Design review of a minibinder against Holliday junction resolvase

The starting design was an 87-residue helical minibinder against Holliday junction resolvase, an enzyme that cuts four-way DNA junctions. Every structure here was predicted, and every statement about binding was inferred from those models, with nothing measured.

Target sequence: MEIIIKGLPKHSLNEIYAGKHWSKRKRIKDEYKLIIRSQFKKWLPKDKCYSVSYEFNFKRSPLDVSNTVYMLKLIEDVIFEDDSYKIVQELNIKSKKSKEDFVKINIKELNN

Starting binder: MRRRYSVDEISQYASILLRRLSEAARRSGEDSEAYRRAIRRLRRALDYLKRNKNEEFASLLYQLIEYFRSYGGDFDVIASIVEYLAQ

Computed backbone of the complex, before any changes:
Amino acid sequence: MEIIIKGLPKHSLNEIYAGKHWSKRKRIKDEYKLIIRSQFKKWLPKDKCYSVSYEFNFKRSPLDVSNTVYMLKLIEDVIFEDDSYKIVQELNIKSKKSKEDFVKINIKELNN
Amino acid sequence: MRRRYSVDEISQYASILLRRLSEAARRSGEDSEAYRRAIRRLRRALDYLKRNKNEEFASLLYQLIEYFRSYGGDFDVIASIVEYLAQ
């Protein structure tokens, strides 16, 4: 399954080290929920395991791949709700410059 | 009409959208007036909602969706959010 989410604001892992107020963190979470759910209406089965690949596309200065993890965690909390090792077991992450800001998410069900 | 969210929840989520539009208006030289018009219309829709003018609220939201879709770009994302909140 491939999902394309447009218009997510860029947030670096470095923002976590800066010690943001809880109200600002909640606002960012709510914004991600609105943007993602407005563009992806499906709910994934909770009794399955997944391999997830993220391609972050930035119109301006791409984040280093390791710094995309904050954005990744925000997306995971919306799409998967429970991101324990029992649900999402594999991750692949790419960060690149593009003409538009979007995230391409590829979700593959894993056979145990 | 069944709404997914309460008046208070819609107002809270709309404040997020208004902040996004305000930031866009400040960045966007030529498009600044389009974003400011969108802000005024969204605030008016929220006023209708708070006054229990649900038909006027819905009508204004659908007008906003058409406006945003016709403009494209970042406005398409905004239109998707407005459409989602109207459900």

The binder rested its first and fourth helices against a target helix and a neighboring strand and loop. On helix 1, Tyr13 and Ile16 lay against the target's Asp30 and Leu34, with Ile16 also reaching Glu31. Arg19 sat beside the target's Arg27, while Arg20 formed a salt bridge with Glu31 and a hydrogen bond to the Gly7 backbone. On helix 4, Val77 met the target's Lys6, Ile81 covered Leu34 and Ile35, and Tyr84 spanned Leu34, Arg37 and Ser38. Each round was compared with the parent sequence, the best design up to that point.

Round 1. Predicted affinity following Val77Gln turned out lower. Valine had rested against the target's Lys6, and with glutamine the binder had no reliable placement. A longer, polar side chain probably suited this spot less well than a compact hydrophobic one. The parent sequence stayed.

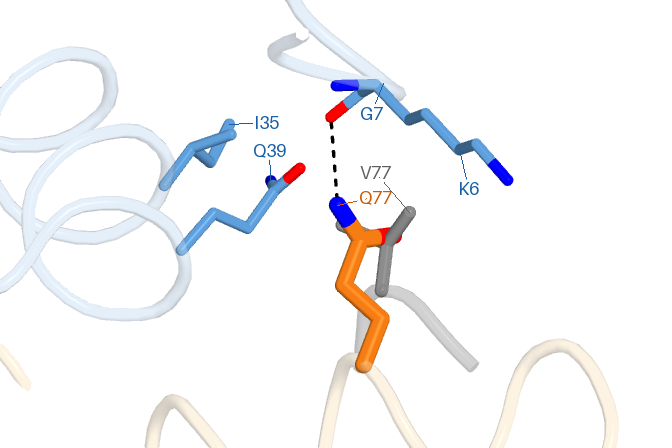
Val77Gln near the target's Lys6, Gly7, Ile35 and Gln39, with the old side chain gray, the new one orange and target residues blue. In every panel, a dashed line is a polar contact in that particular model; the discussion ignores those that don't recur across predictions.

Round 2. Leu60Glu/Ile65Ala left predicted binding about where it was. Neither helix 3 position held a steady target contact before or after. Elsewhere, the binder's Gln12 gained a hydrogen bond to Asp30, its Asp74 came near the like-charged Glu100, and its Ile16 lost Leu34. These shifts brought no net benefit, and the changes were not kept.

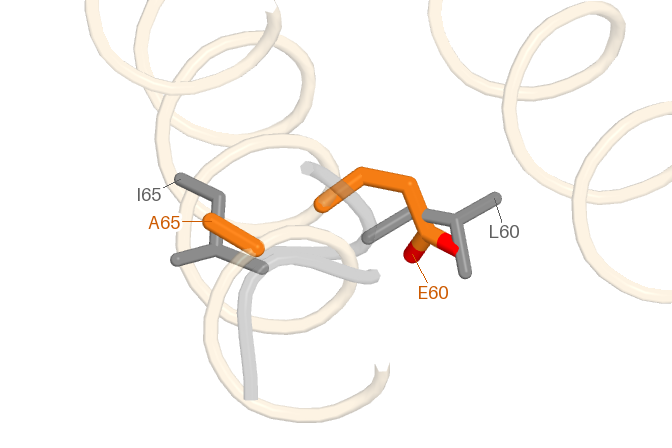
Leu60Glu/Ile65Ala, with no target residue close enough to be drawn.

Round 3. The Arg20Glu variant lost a great deal of predicted affinity and was dropped. Arginine had tied together the target's Gly7 backbone and Glu31, whereas the variant found no dependable binding position. Glutamate cannot donate that hydrogen bond and would likely repel Glu31.

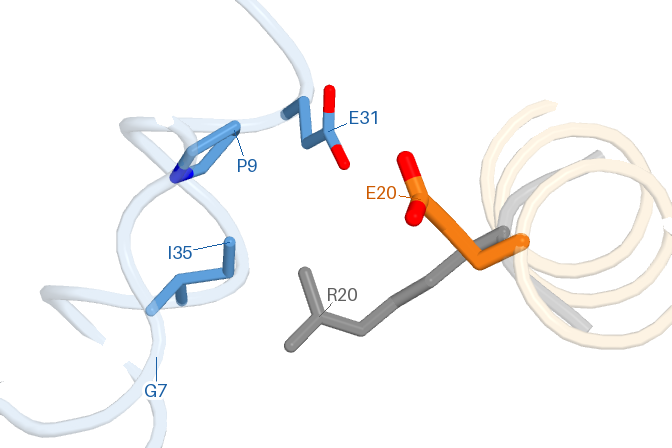
Arg20Glu laid onto the earlier design's pose, with the target's Gly7, Pro9, Glu31 and Ile35.

Round 4. The Arg2Ala/Ala24Gly variant, set against the parent sequence, was a stronger predicted binder. Neither position 2, in a loop, nor position 24, in helix 1, engaged the target steadily in either design, and the binder's Ile16 lost its contact with Leu34. The contacts did not explain the gain, and neither change could be credited alone. Both entered the parent sequence.

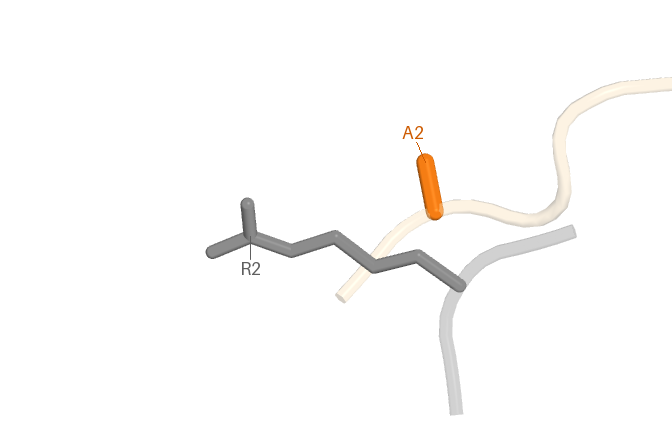
Arg2Ala, with the old binder laid onto the new pose and no target residue near enough to draw.

Round 5. Modelled affinity following Arg19Met/Tyr84Phe came out lower. Methionine still lay against the target's Arg27, without the like-charge pairing. Phenylalanine kept Arg37 and Ser38 but lost Leu34, and the binder's Tyr13 came away from Asp30. The thinner packing may have cost more than removing the charge saved, though the two changes could not be separated. Neither was kept.

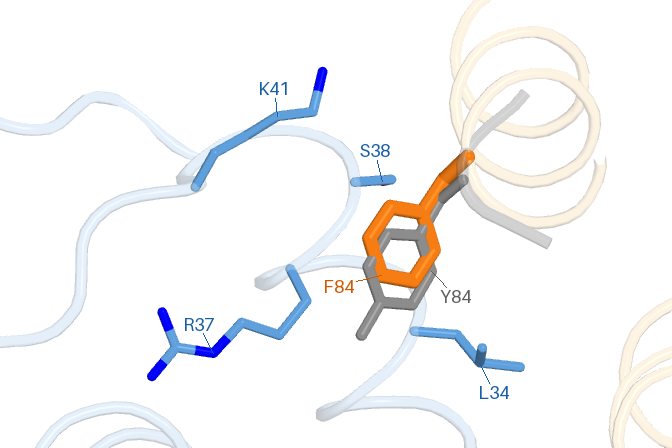
Tyr84Phe with the target's Leu34, Arg37, Ser38 and Lys41.

Round 6. What Ile81Val did was boost predicted binding. Valine, one carbon smaller, kept both hydrophobic contacts with the target's Leu34 and Ile35, and the binder's Val77 now reached Ile35 too. The smaller side chain may have let helix 4 settle more snugly. Val81 was carried forward.

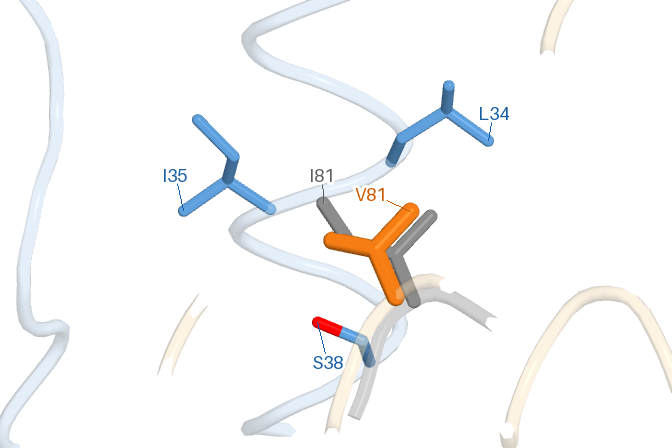
Ile81Val with the target's Leu34, Ile35 and Ser38.

Round 7. The Val77Leu variant lost much of its predicted affinity and was set aside. Valine had touched the target's Lys6, Gly7 and Ile35. Leucine kept only Gly7 and reached Gln39 instead, while the binder's Val81 lost Ile35. Since both leucine and glutamine fared worse here, the site appeared to need valine's short, branched shape as well as its hydrophobicity.

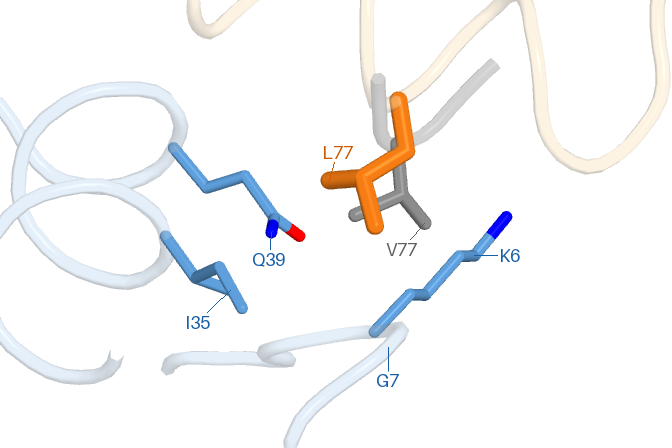
Val77Leu with the target's Lys6, Gly7, Ile35 and Gln39.

Round 8. The Phe68Leu variant was predicted to bind more strongly than the parent sequence. Neither residue at this helix 3 position made steady contact with the target, so the interface offered no explanation. An effect on the binder's own packing was possible. Leu68 joined the parent sequence.

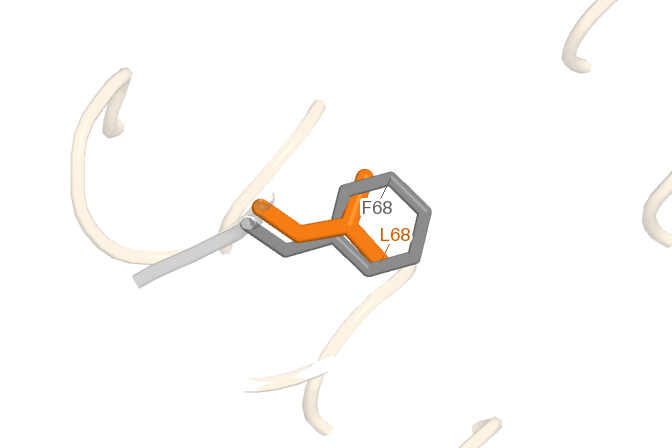
Phe68Leu, with no target residue within drawing distance.

Round 9. Predicted affinity following Tyr5Glu was far lower. This loop tyrosine had only grazed the target's Lys33, and glutamate made no lasting contact despite its complementary charge. The binder's Ile16 regained Leu34. So small a rearrangement did not account for so large a loss, and Tyr5 stayed.

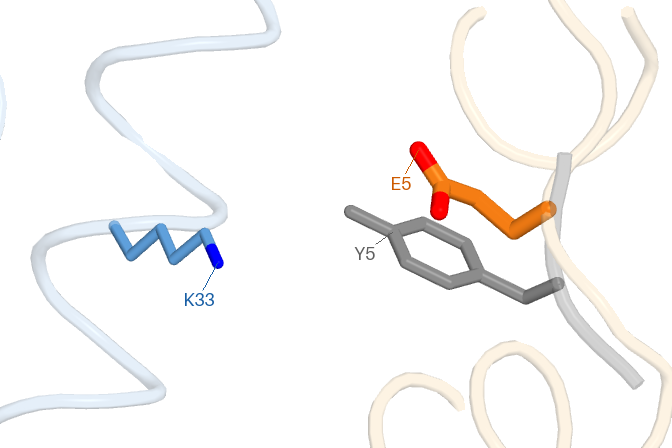
Tyr5Glu with the target's Lys33.

Round 10. Tyr13Ile/Ser80Glu sharply reduced predicted binding. Tyr13 had covered the target's Asp30 and Leu34, Ser80 had just brushed Ser38, and the variant could not be placed with confidence. Losing the broad aromatic ring, adding a larger charged group on helix 4, or both could have been responsible. The pair was discarded.

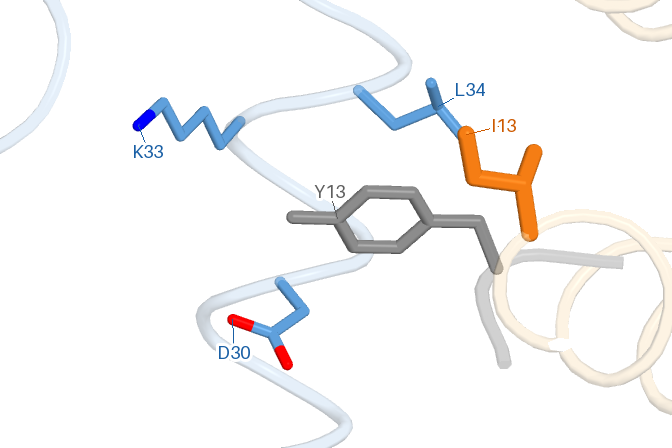
Tyr13Ile with the target's Asp30, Lys33 and Leu34.

Round 11. The Arg20Asn variant suffered a large loss of computed affinity. Asparagine hydrogen-bonded to the target's Glu31, but the salt bridge and the bond to the Gly7 backbone were gone. Together with round 3, this suggested that polarity alone was not enough, and that arginine's reach and positive charge mattered. Arg20 remained.

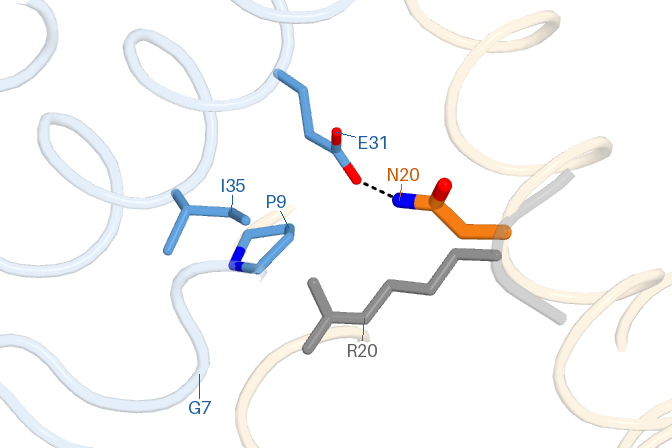
Arg20Asn with the target's Gly7, Pro9, Glu31 and Ile35.

Round 12. The Leu85Phe variant, compared with the parent sequence, was a much weaker predicted binder. Leucine on helix 4 had lightly touched the target's Leu34, while phenylalanine found no steady partner. At the target's Asp30, the binder's Tyr13 contact disappeared and a Gln12 hydrogen bond appeared. The bulkier ring may have disturbed the seating of helix 1. Leu85 was retained.

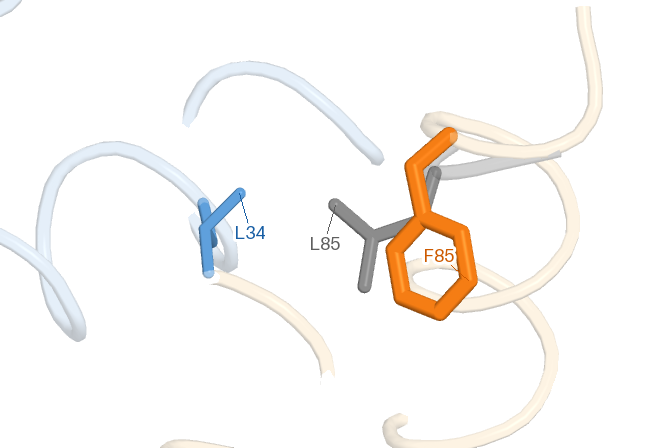
Leu85Phe with the target's Leu34.

Round 13. Expected affinity following Tyr13Trp/Arg19Glu fell steeply. Tryptophan kept the target's Leu34 but lost Asp30. Glutamate turned the like-charge pairing with Arg27 into a salt bridge, the binder's Ser15 added hydrogen bonds to Arg27, and its Ile16 regained Leu34. A poor fit at position 13 may have outweighed these additions, though neither change was tested alone. Both were dropped.

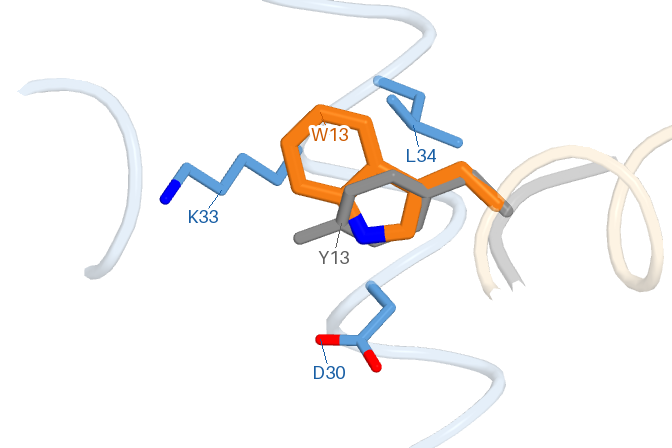
Tyr13Trp with the target's Asp30, Lys33 and Leu34.

Round 14. What Tyr13Ile/Val77Lys did was greatly reduce predicted binding, leaving no trustworthy model of the complex. In the parent sequence, Tyr13 lay on the target's Asp30 and Leu34, and Val77 on Lys6 and Gly7. Lysine would bring length and positive charge next to Lys6, but the missing tyrosine ring could also have contributed. Neither change was adopted.

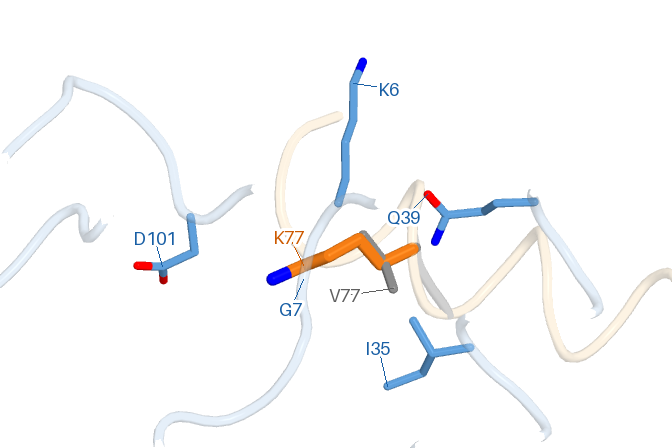
Val77Lys laid onto the earlier design's pose, with the target's Lys6, Gly7, Ile35, Gln39 and Asp101.

Round 15. The Arg19Gln variant roughly kept its predicted affinity. Glutamine stayed against the target's Arg27 and replaced the like-charge pairing with a hydrogen bond, and the binder's Ile16 also reached Arg27. The two nearby arginines had apparently cost little, perhaps because water screened their charges. The parent sequence kept Arg19.

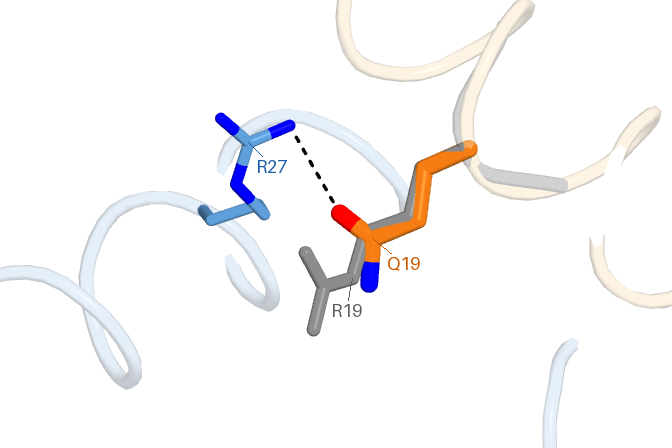
Arg19Gln with the target's Arg27.

Round 16. The Tyr13Val/Val81Arg variant was predicted to be a far weaker binder than the parent sequence, and it had no well-defined position on the target. Both original residues had touched the target's Leu34, with Tyr13 also on Asp30 and Val81 on Ile35. Shrinking one and putting a long, charged side chain at the other probably left this hydrophobic patch poorly covered. The pair was not kept.

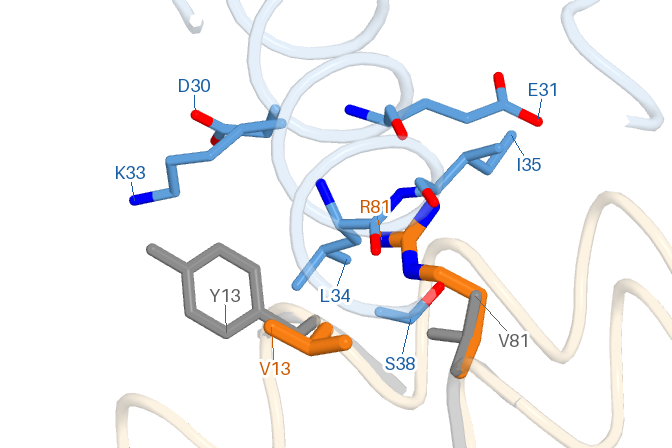
Tyr13Val/Val81Arg laid onto the earlier design's pose, with the target's Asp30, Glu31, Lys33, Leu34, Ile35 and Ser38.

Round 17. Predicted affinity following Tyr84Glu turned out much lower. Glutamate kept the target's Ser38 and formed a salt bridge with Lys41, but gave up Leu34 and Arg37. The binder's Gln12 also gained a hydrogen bond to Asp30. These polar contacts apparently could not replace the ring's broad packing, and Tyr84 stayed.

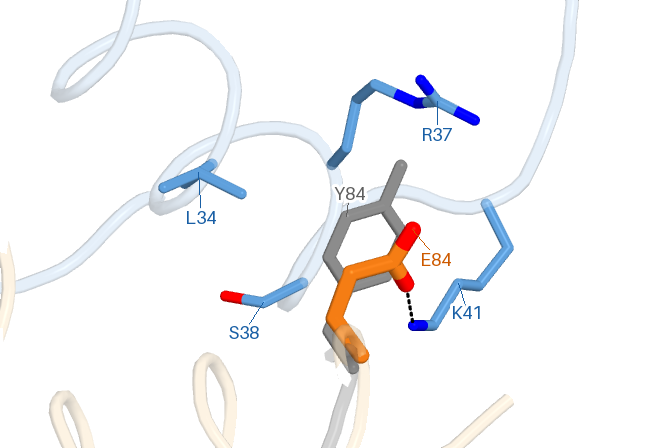
Tyr84Glu with the target's Leu34, Arg37, Ser38 and Lys41.

The best design came from round 8 and carried Arg2Ala/Ala24Gly/Phe68Leu/Ile81Val. It was predicted to bind far better than the start, with a confidently modelled interface, although only Val81 among the four changes contacted the target steadily.

Final binder: MARRYSVDEISQYASILLRRLSEGARRSGEDSEAYRRAIRRLRRALDYLKRNKNEEFASLLYQLIEYLRSYGGDFDVIASVVEYLAQ

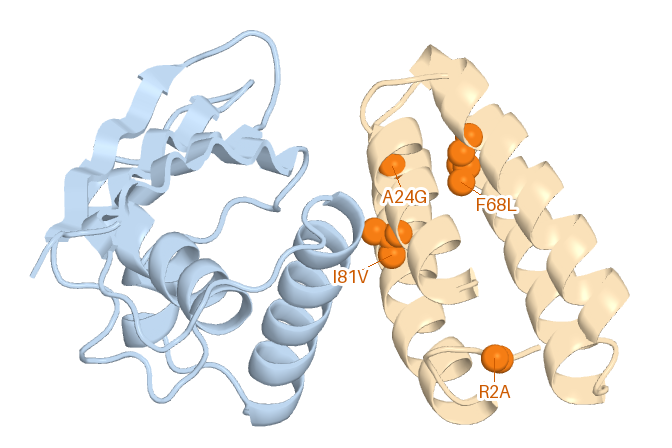
The whole final complex, with the target pale blue, the binder pale orange and the side chains that differ from the start as orange spheres.

The predictions favored a binder that covered the target's Leu34 and Ile35 closely and held the adjacent loop with one long, charged side chain. On helix 1, that meant arginine at position 20, bridging the target's Glu31 and Gly7 backbone, and tyrosine at 13, lying over Asp30 and Leu34, although Tyr13 was only ever replaced alongside another change. Ile16 lay against Asp30 and Glu31 but was never varied, and position 19 accepted arginine or glutamine beside Arg27. On helix 4, the models preferred compact valines at 77 and 81, facing Lys6/Gly7 and Leu34/Ile35 respectively, and tyrosine at 84 across Leu34, Arg37 and Ser38.

The predictions argued against longer side chains at binder position 77, shorter or acidic ones at 20, phenylalanine at 85 and glutamate at 5. They also disfavored trading aromatic packing for a salt bridge, and the added hydrogen bonds to the target's Asp30 or Arg27 never came with a predicted gain.